# Side-chain replacements in a minibinder against thioredoxin

The starting design was an 88-residue helical minibinder that laid its first helix across thioredoxin's active-site face, flanked by its third and fourth helices.

Starting design: DPIRELADFFASMLSLRVFMGERGAAEGKSPREKLRWVLENMPGMPPEEREMHISRYRNLSPEEKEEVLRIFDRGYRRFLEYEERRRQ

Thioredoxin target: MSEDITSVDDQSFNSEVISCKGFVLVDFWAEWCRPCKSLMPYIEQLARDKKGKVKVCKFNVDGETDVPSKYGIQSIPTLIIFQDGKEIARKVGIINDLSSWVNNKIS

The two are predicted to dock like this:
């Protein structure tokens, strides 16, 4: 079921996220970011629960700076929800109820 | 553990700024100076979330603040170890 999350990078971001119709959630993370790794199981569950409604992507910022710079990623974890290629919401830092937040933004 | 959660987040915040090229955030600073930088600069956060994290820290006992510092410093050192391994 982790196959429900698409890994993206500077090269694939436009095709996988921006050109995607509908809702896309992007999780910006790094291996050295312990809060990011603590959040990942919840991201995986969300991807399973919202299959067909929200495309879930993860962006490892380690060695990838173009997209993080363009979207002003200044700390991680950061989640961004896109709708039809446009950012509609973001959440930064300690994230307490991922499912409720996503549901609120896509309804 | 709320202390570890907060300290690890502060460490990830500093680490990202350094990774993205903002070396002045950490270069030449003691662990206390680095933590002070994080508390003063928490960029990209909405004012409410910024204040929440700062208030969590301020409301800690002196002993708890020392624990945050130790965990924060360890977290940043872990980032430096990742960076060093990548260059090899």
């Amino acid at each position: 079921m982790s196959e429900d999350i698409t890994s993206v990078d500077d090269q694939s971001f436009n095709s996988e996220v921006i050109s995607c119709k509908g809702f896309v959630l992007v999780d910006f993370w790094a291996e050295w970011c312990r809060p990011c790794k603590s959040l990942m199981p919840y991201i995986e569950q969300l991807a399973r629960d919202k299959k067909g409604k929200v495309k879930v992507c993860k962006f490892n910022v380690d060695g990838e700076t173009d997209v993080p710079s363009k979207y002003g990623i200044q700390s991680i974890p950061t989640l961004i929800i896109f709708q039809d290629g446009k950012e509609i919401a973001r959440k930064v830092g300690i994230i307490n109820d991922l499912s409720s937040w996503v549901n609120n933004k896509i309804s | 553990d709320p202390i570890r959660e907060l300290a690890d987040f502060f460490a990830s915040m500093l680490s990202l700024r350094v990774f993205m090229g903002e070396r002045g955030a950490a270069e030449g600073k003691s662990p206390r100076e680095k933590l002070r930088w994080v508390l003063e600069n928490m960029p990209g956060m909405p004012p409410e979330e910024r204040e929440m994290h700062i208030s969590r820290y301020r409301n800690l006992s002196p002993e708890e603040k020392e624990e945050v510092l130790r965990i924060f410093d360890r977290g940043y050192r872990r980032f430096l170890e990742y960076e060093e391994r990548r260059r090899q």

Helix 1 ran past target W32 and along the target's I73–I76 loop. Helix 3 met target K91 and I94, while helix 4 faced target W32, R34 and D62. Below, residues not marked as the target's belong to the binder. All structures and changes in binding were computed, not measured. Each mutant was built on and compared with the best design so far, called the template.

1. M20N replaced a helix 1 methionine that rested against target T65. With it present, the binder's predicted hold loosened. The asparagine only grazed target I73, probably being too short and polar to supply the same packing.

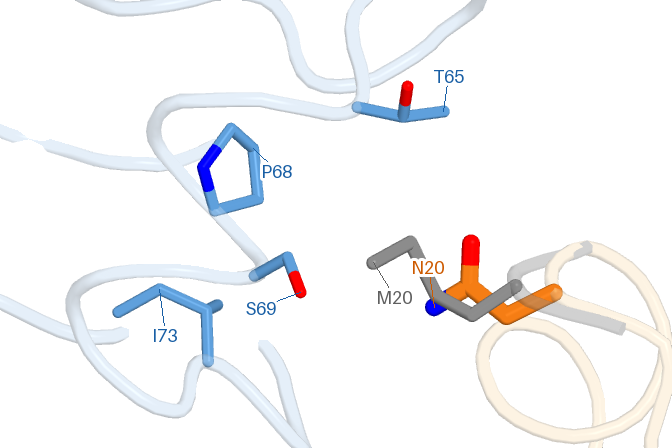
M20N near target T65, P68, S69 and I73, with the old side chain gray, the new one orange and target residues blue. These views use one predicted model apiece and draw its polar contacts as dashes; only those that persist from model to model count as bonds in the text.

2. L16Y+R78E changed a helix 1 leucine lying between target W32 and I73–I76, and a helix 4 arginine close to the like-charged target R34. Predicted engagement intensified, and this mutant became the template. Y16 kept the leucine's contacts, reached target V61 and hydrogen-bonded to the backbone of target I73, while E78 formed a salt bridge with target R34. Either replacement could have helped.

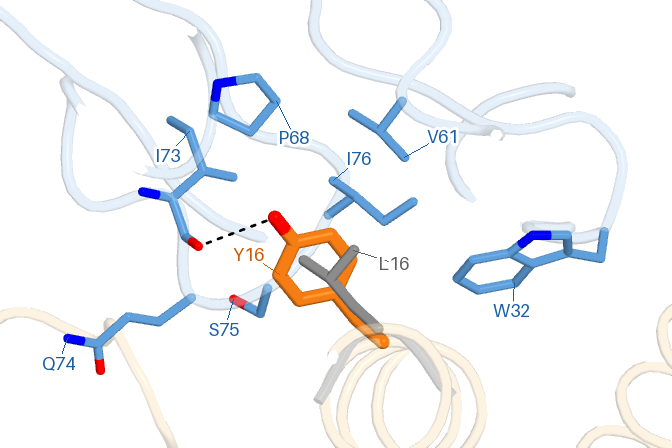
L16Y among target W32, V61 and I73–I76.

3. S12Y replaced a helix 1 serine that touched target P35 and hydrogen-bonded to the backbone of target I76. It made predicted binding far weaker. The tyrosine spread over target W32–P35 and hydrogen-bonded to target R34, but the backbone bond was gone. This close approach probably suited only a small side chain.

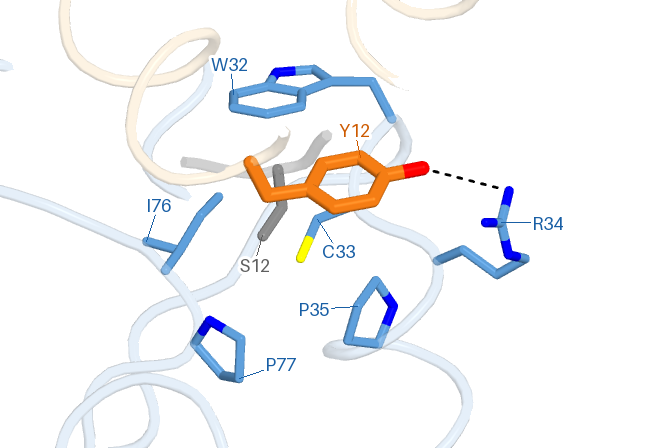
S12Y with target W32–P35, I76 and P77.

4. M13Q+S15E altered two helix 1 residues, which touched target S75 and W32 respectively. With both present, the modelled hold loosened sharply. Q13 made only glancing contact, E15 stayed against target W32, and Y16 and M20 lost target V61 and T65 respectively. Poorer packing or a charge pressed against the indole could have been responsible.

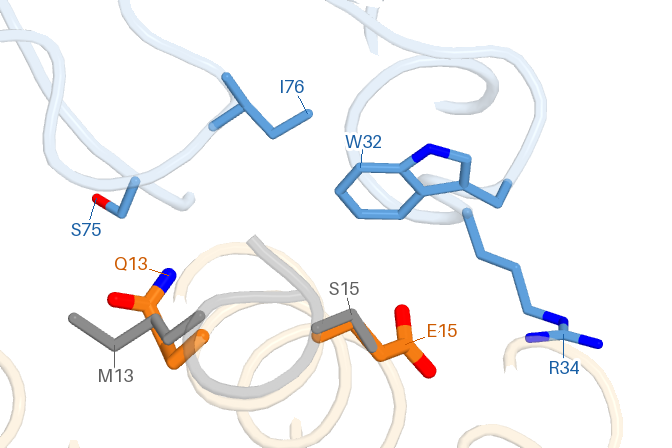
M13Q+S15E near target W32, R34, S75 and I76.

5. F79Y added a hydroxyl to a helix 4 ring lying against target W32. Predicted engagement persisted essentially unchanged, and the template was kept. The tyrosine made the same contact, suggesting that the hydroxyl added little.

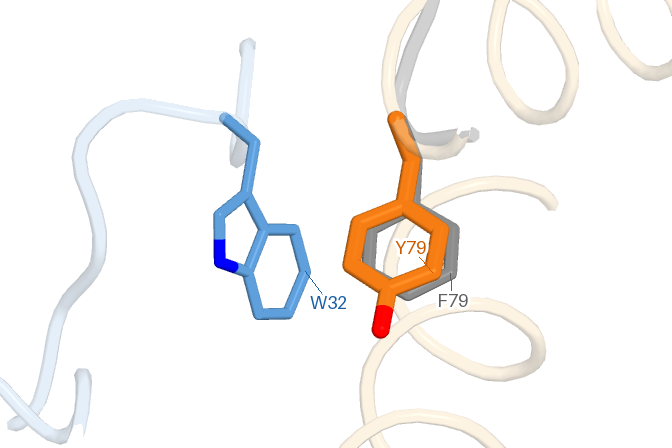
F79Y beside target W32.

6. E78A removed the glutamate paired with target R34. It made computed binding no appreciably different, and E78 stayed. Alanine had no lasting contact with the target, so the salt bridge seemed to be worth little, as is common for exposed ion pairs.

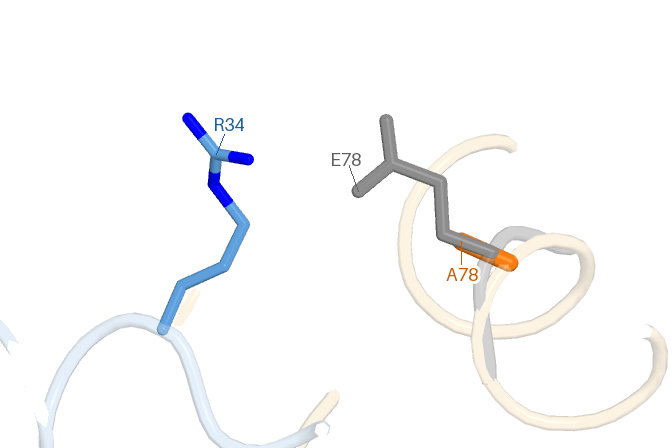
E78A beside target R34.

7. S15F put a large ring in place of the serine against target W32. With it, the predicted hold loosened greatly. The phenylalanine still touched that tryptophan, so contacts alone did not explain the drop. Both larger residues tried here appeared in much poorer mutants, suggesting limited room.

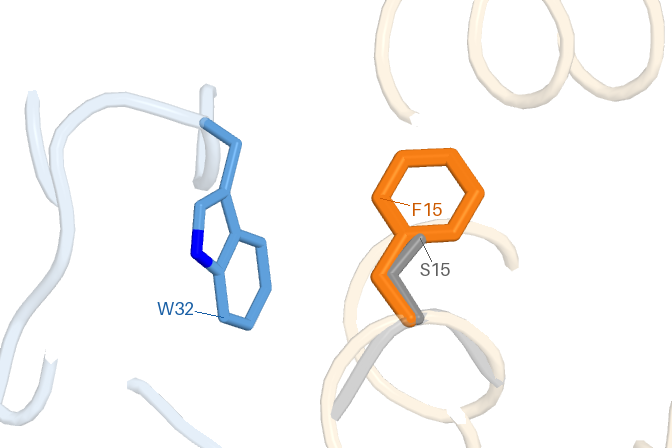
S15F beside target W32.

8. F19S trimmed a helix 1 phenylalanine that contacted target W32, V61 and D62. Modelled engagement intensified, and the replacement was carried forward. The serine scarcely reached target W32, and R86 lost its salt bridge to target D62. These losses did not explain the gain, though the ring may have crowded the site or kept water from the aspartate.

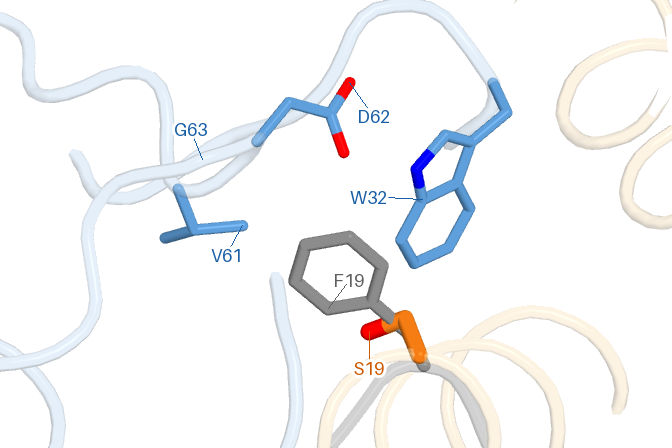
F19S near target W32 and V61–G63.

9. Y82R replaced a helix 4 tyrosine that lay against target E31 and W32 and hydrogen-bonded to target D62. It made predicted binding weaker. Arginine kept both packing contacts but lost the hydrogen bond and formed no salt bridge with either acid. The ring and its hydroxyl apparently fitted better than a flexible cation.

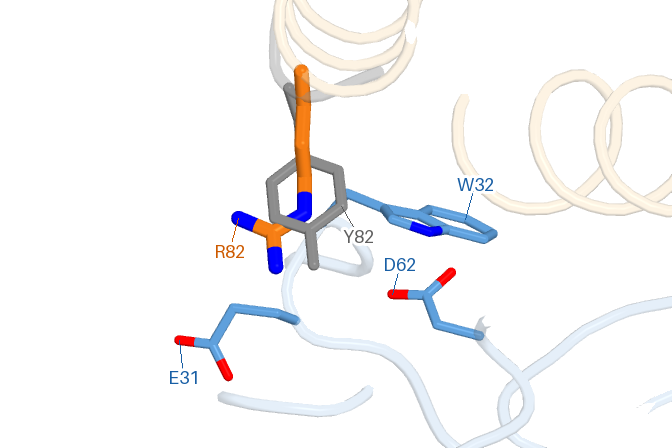
Y82R with target E31, W32 and D62.

10. D8S removed a helix 1 carboxylate resting against target R34. With serine there, the computed hold stayed about level, and D8 was retained. S8 touched target P35 instead, and the backbone of G44 gained a hydrogen bond to target R90. The charge appeared dispensable.

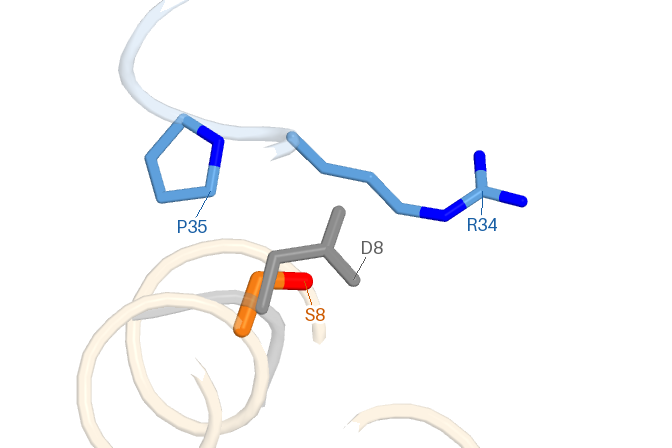
D8S near target R34 and P35.

11. R74H+F79Y changed a helix 4 arginine with no persistent target contact, along with the ring against target W32. Predicted engagement was much as before, and neither replacement was kept. H74 likewise found no partner and Y79 stayed on the tryptophan, consistent with two tolerated changes.

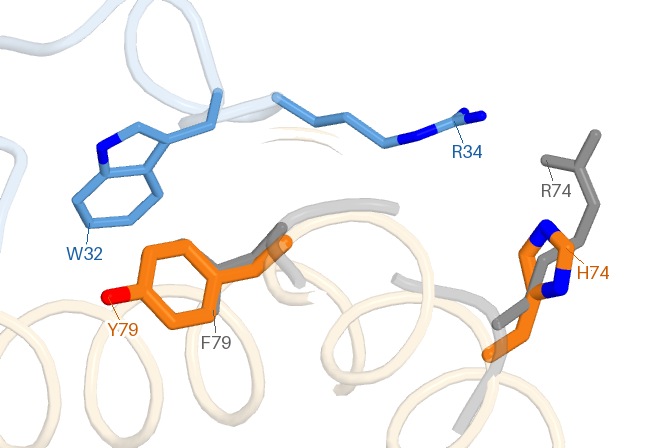
R74H+F79Y with target W32 and R34.

12. E78Q neutralized the glutamate bridging to target R34. It made little difference to predicted binding, and the template stood. Glutamine hydrogen-bonded to that arginine, and D8 took up a salt bridge with it. Given the alanine result, this compensation was probably unnecessary.

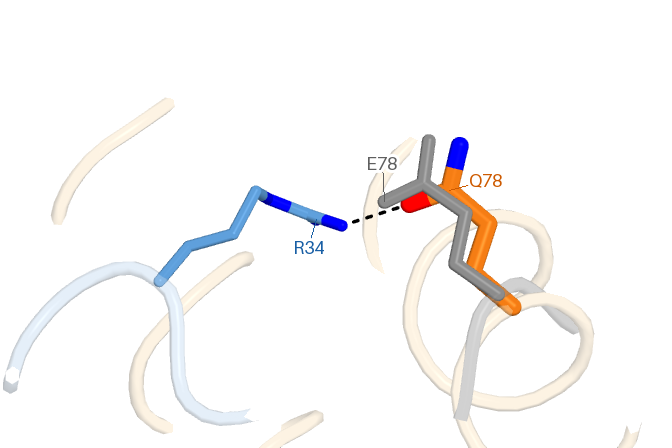
E78Q beside target R34.

13. R56T+R74W replaced a helix 3 arginine that brushed target I94 and the unengaged arginine on helix 4. With both present, the predicted hold loosened. T56 had no stable target contact, while W74 settled against target R34. Neither could be blamed alone, and the contacts offered no clear cause.

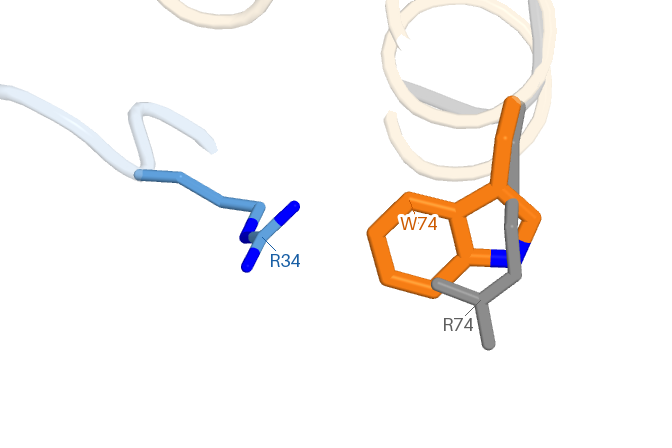
R74W beside target R34.

14. L6F enlarged a helix 1 leucine that only just reached target I94. Computed engagement remained about the same, so leucine stayed. The phenylalanine was equally marginal, and H53 lost its contact with that isoleucine. The added bulk apparently bought no useful packing.

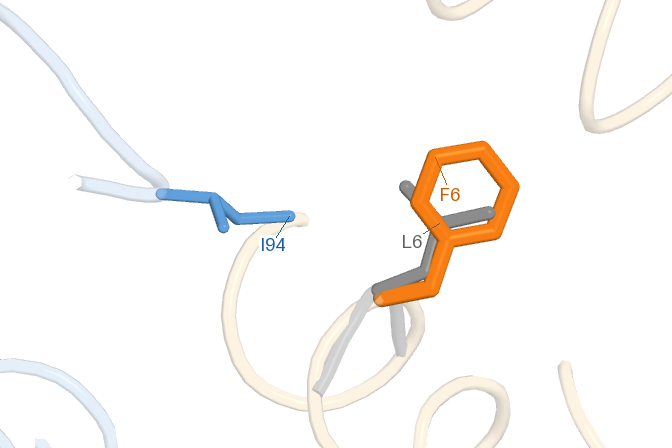
L6F near target I94.

15. E78R+F79Y reversed the charge paired with target R34 and again altered the ring on target W32. The pair left predicted binding about the same and was not adopted. R78 sat near a like charge, and Y79 kept its packing. Since position 78 tolerated even reversal, the gain in mutant 2 probably came mainly from L16Y.

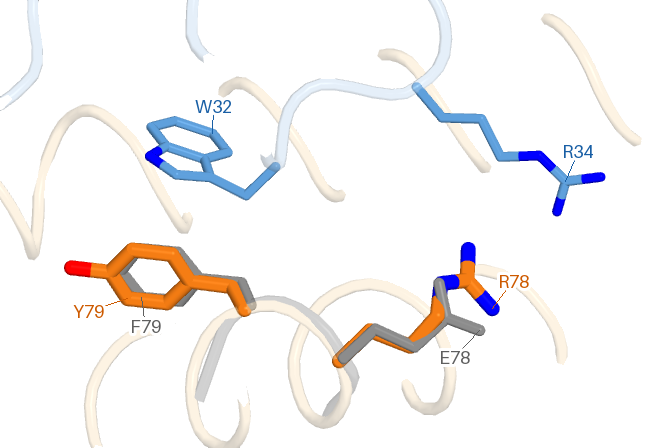
E78R+F79Y with target W32 and R34.

16. R56W placed an indole where arginine had skimmed target I94. With it present, the modelled hold was steady, and R56 was kept. W56 packed against the isoleucine while H53 lost that contact, so one may simply have substituted for the other.

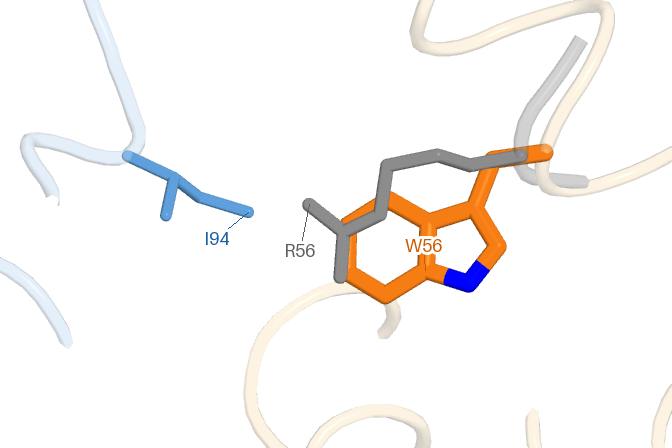
R56W beside target I94.

17. Y16I+M45Y replaced the tyrosine bonded to the backbone of target I73 and a loop methionine lying on target V92. Predicted engagement waned steeply. I16 lost the hydrogen bond and the packing against target I73 and Q74, whereas Y45 touched target V92 and G93. Y82 also lost its bond to target D62. Removing Y16 was the likelier cause, although the replacements were not separated.

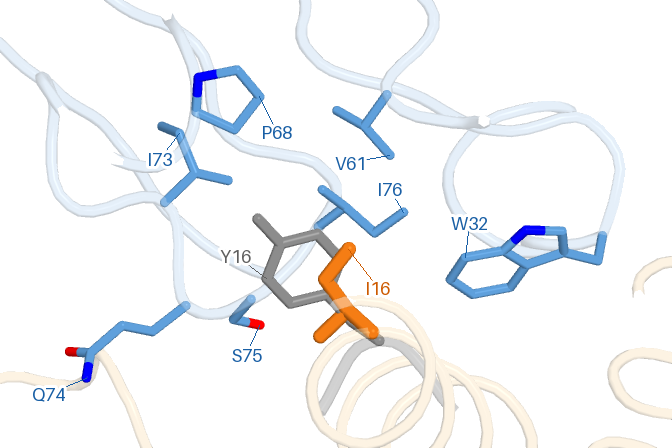
Y16I among target W32, V61 and I73–I76.

18. E49D shortened a helix 3 glutamate that formed a salt bridge with target K91. It made predicted binding stronger and was carried forward. Aspartate kept the bridge, packed against the lysine and hydrogen-bonded to the backbone of target V92. The shorter side chain probably positioned its carboxylate to serve both partners.

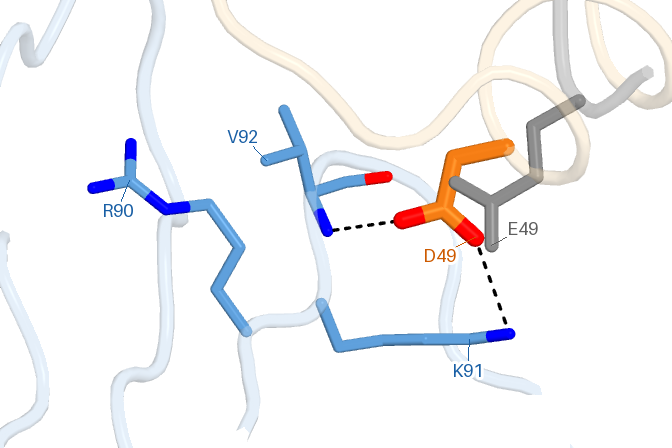
E49D with target R90, K91 and V92.

The best design of the series carried L16Y+F19S+E49D+R78E. It was predicted to bind far better than the start, with a confidently modelled interface.

Final design: DPIRELADFFASMLSYRVSMGERGAAEGKSPREKLRWVLENMPGMPPEDREMHISRYRNLSPEEKEEVLRIFDRGYREFLEYEERRRQ

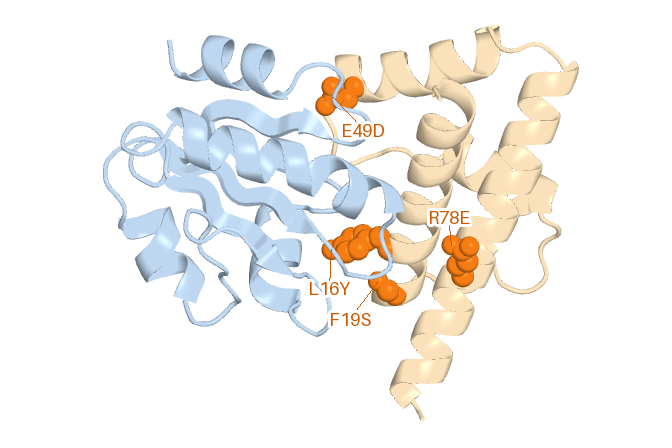
The final complex, with thioredoxin pale blue, the binder pale orange and the side chains that differ from the start as orange spheres.

Against this face of thioredoxin, the predictions favored side chains sized to hydrogen-bond with exposed target backbone: serine at 12 for target I76, tyrosine at 16 for target I73, and aspartate at 49 for target V92, where it also paired with target K91. Around target W32 they favored small residues at 15 and 19 and tyrosine at 82, with either phenylalanine or tyrosine at 79. Methionine was preferred to a polar amide at 20, and possibly at 13. Tuning charge near target R34 or adding aromatic bulk near target I94 offered little. The changes to avoid, by these predictions, were large rings at 12, 15 and 19, arginine at 82 and, most likely, loss of the tyrosine at 16.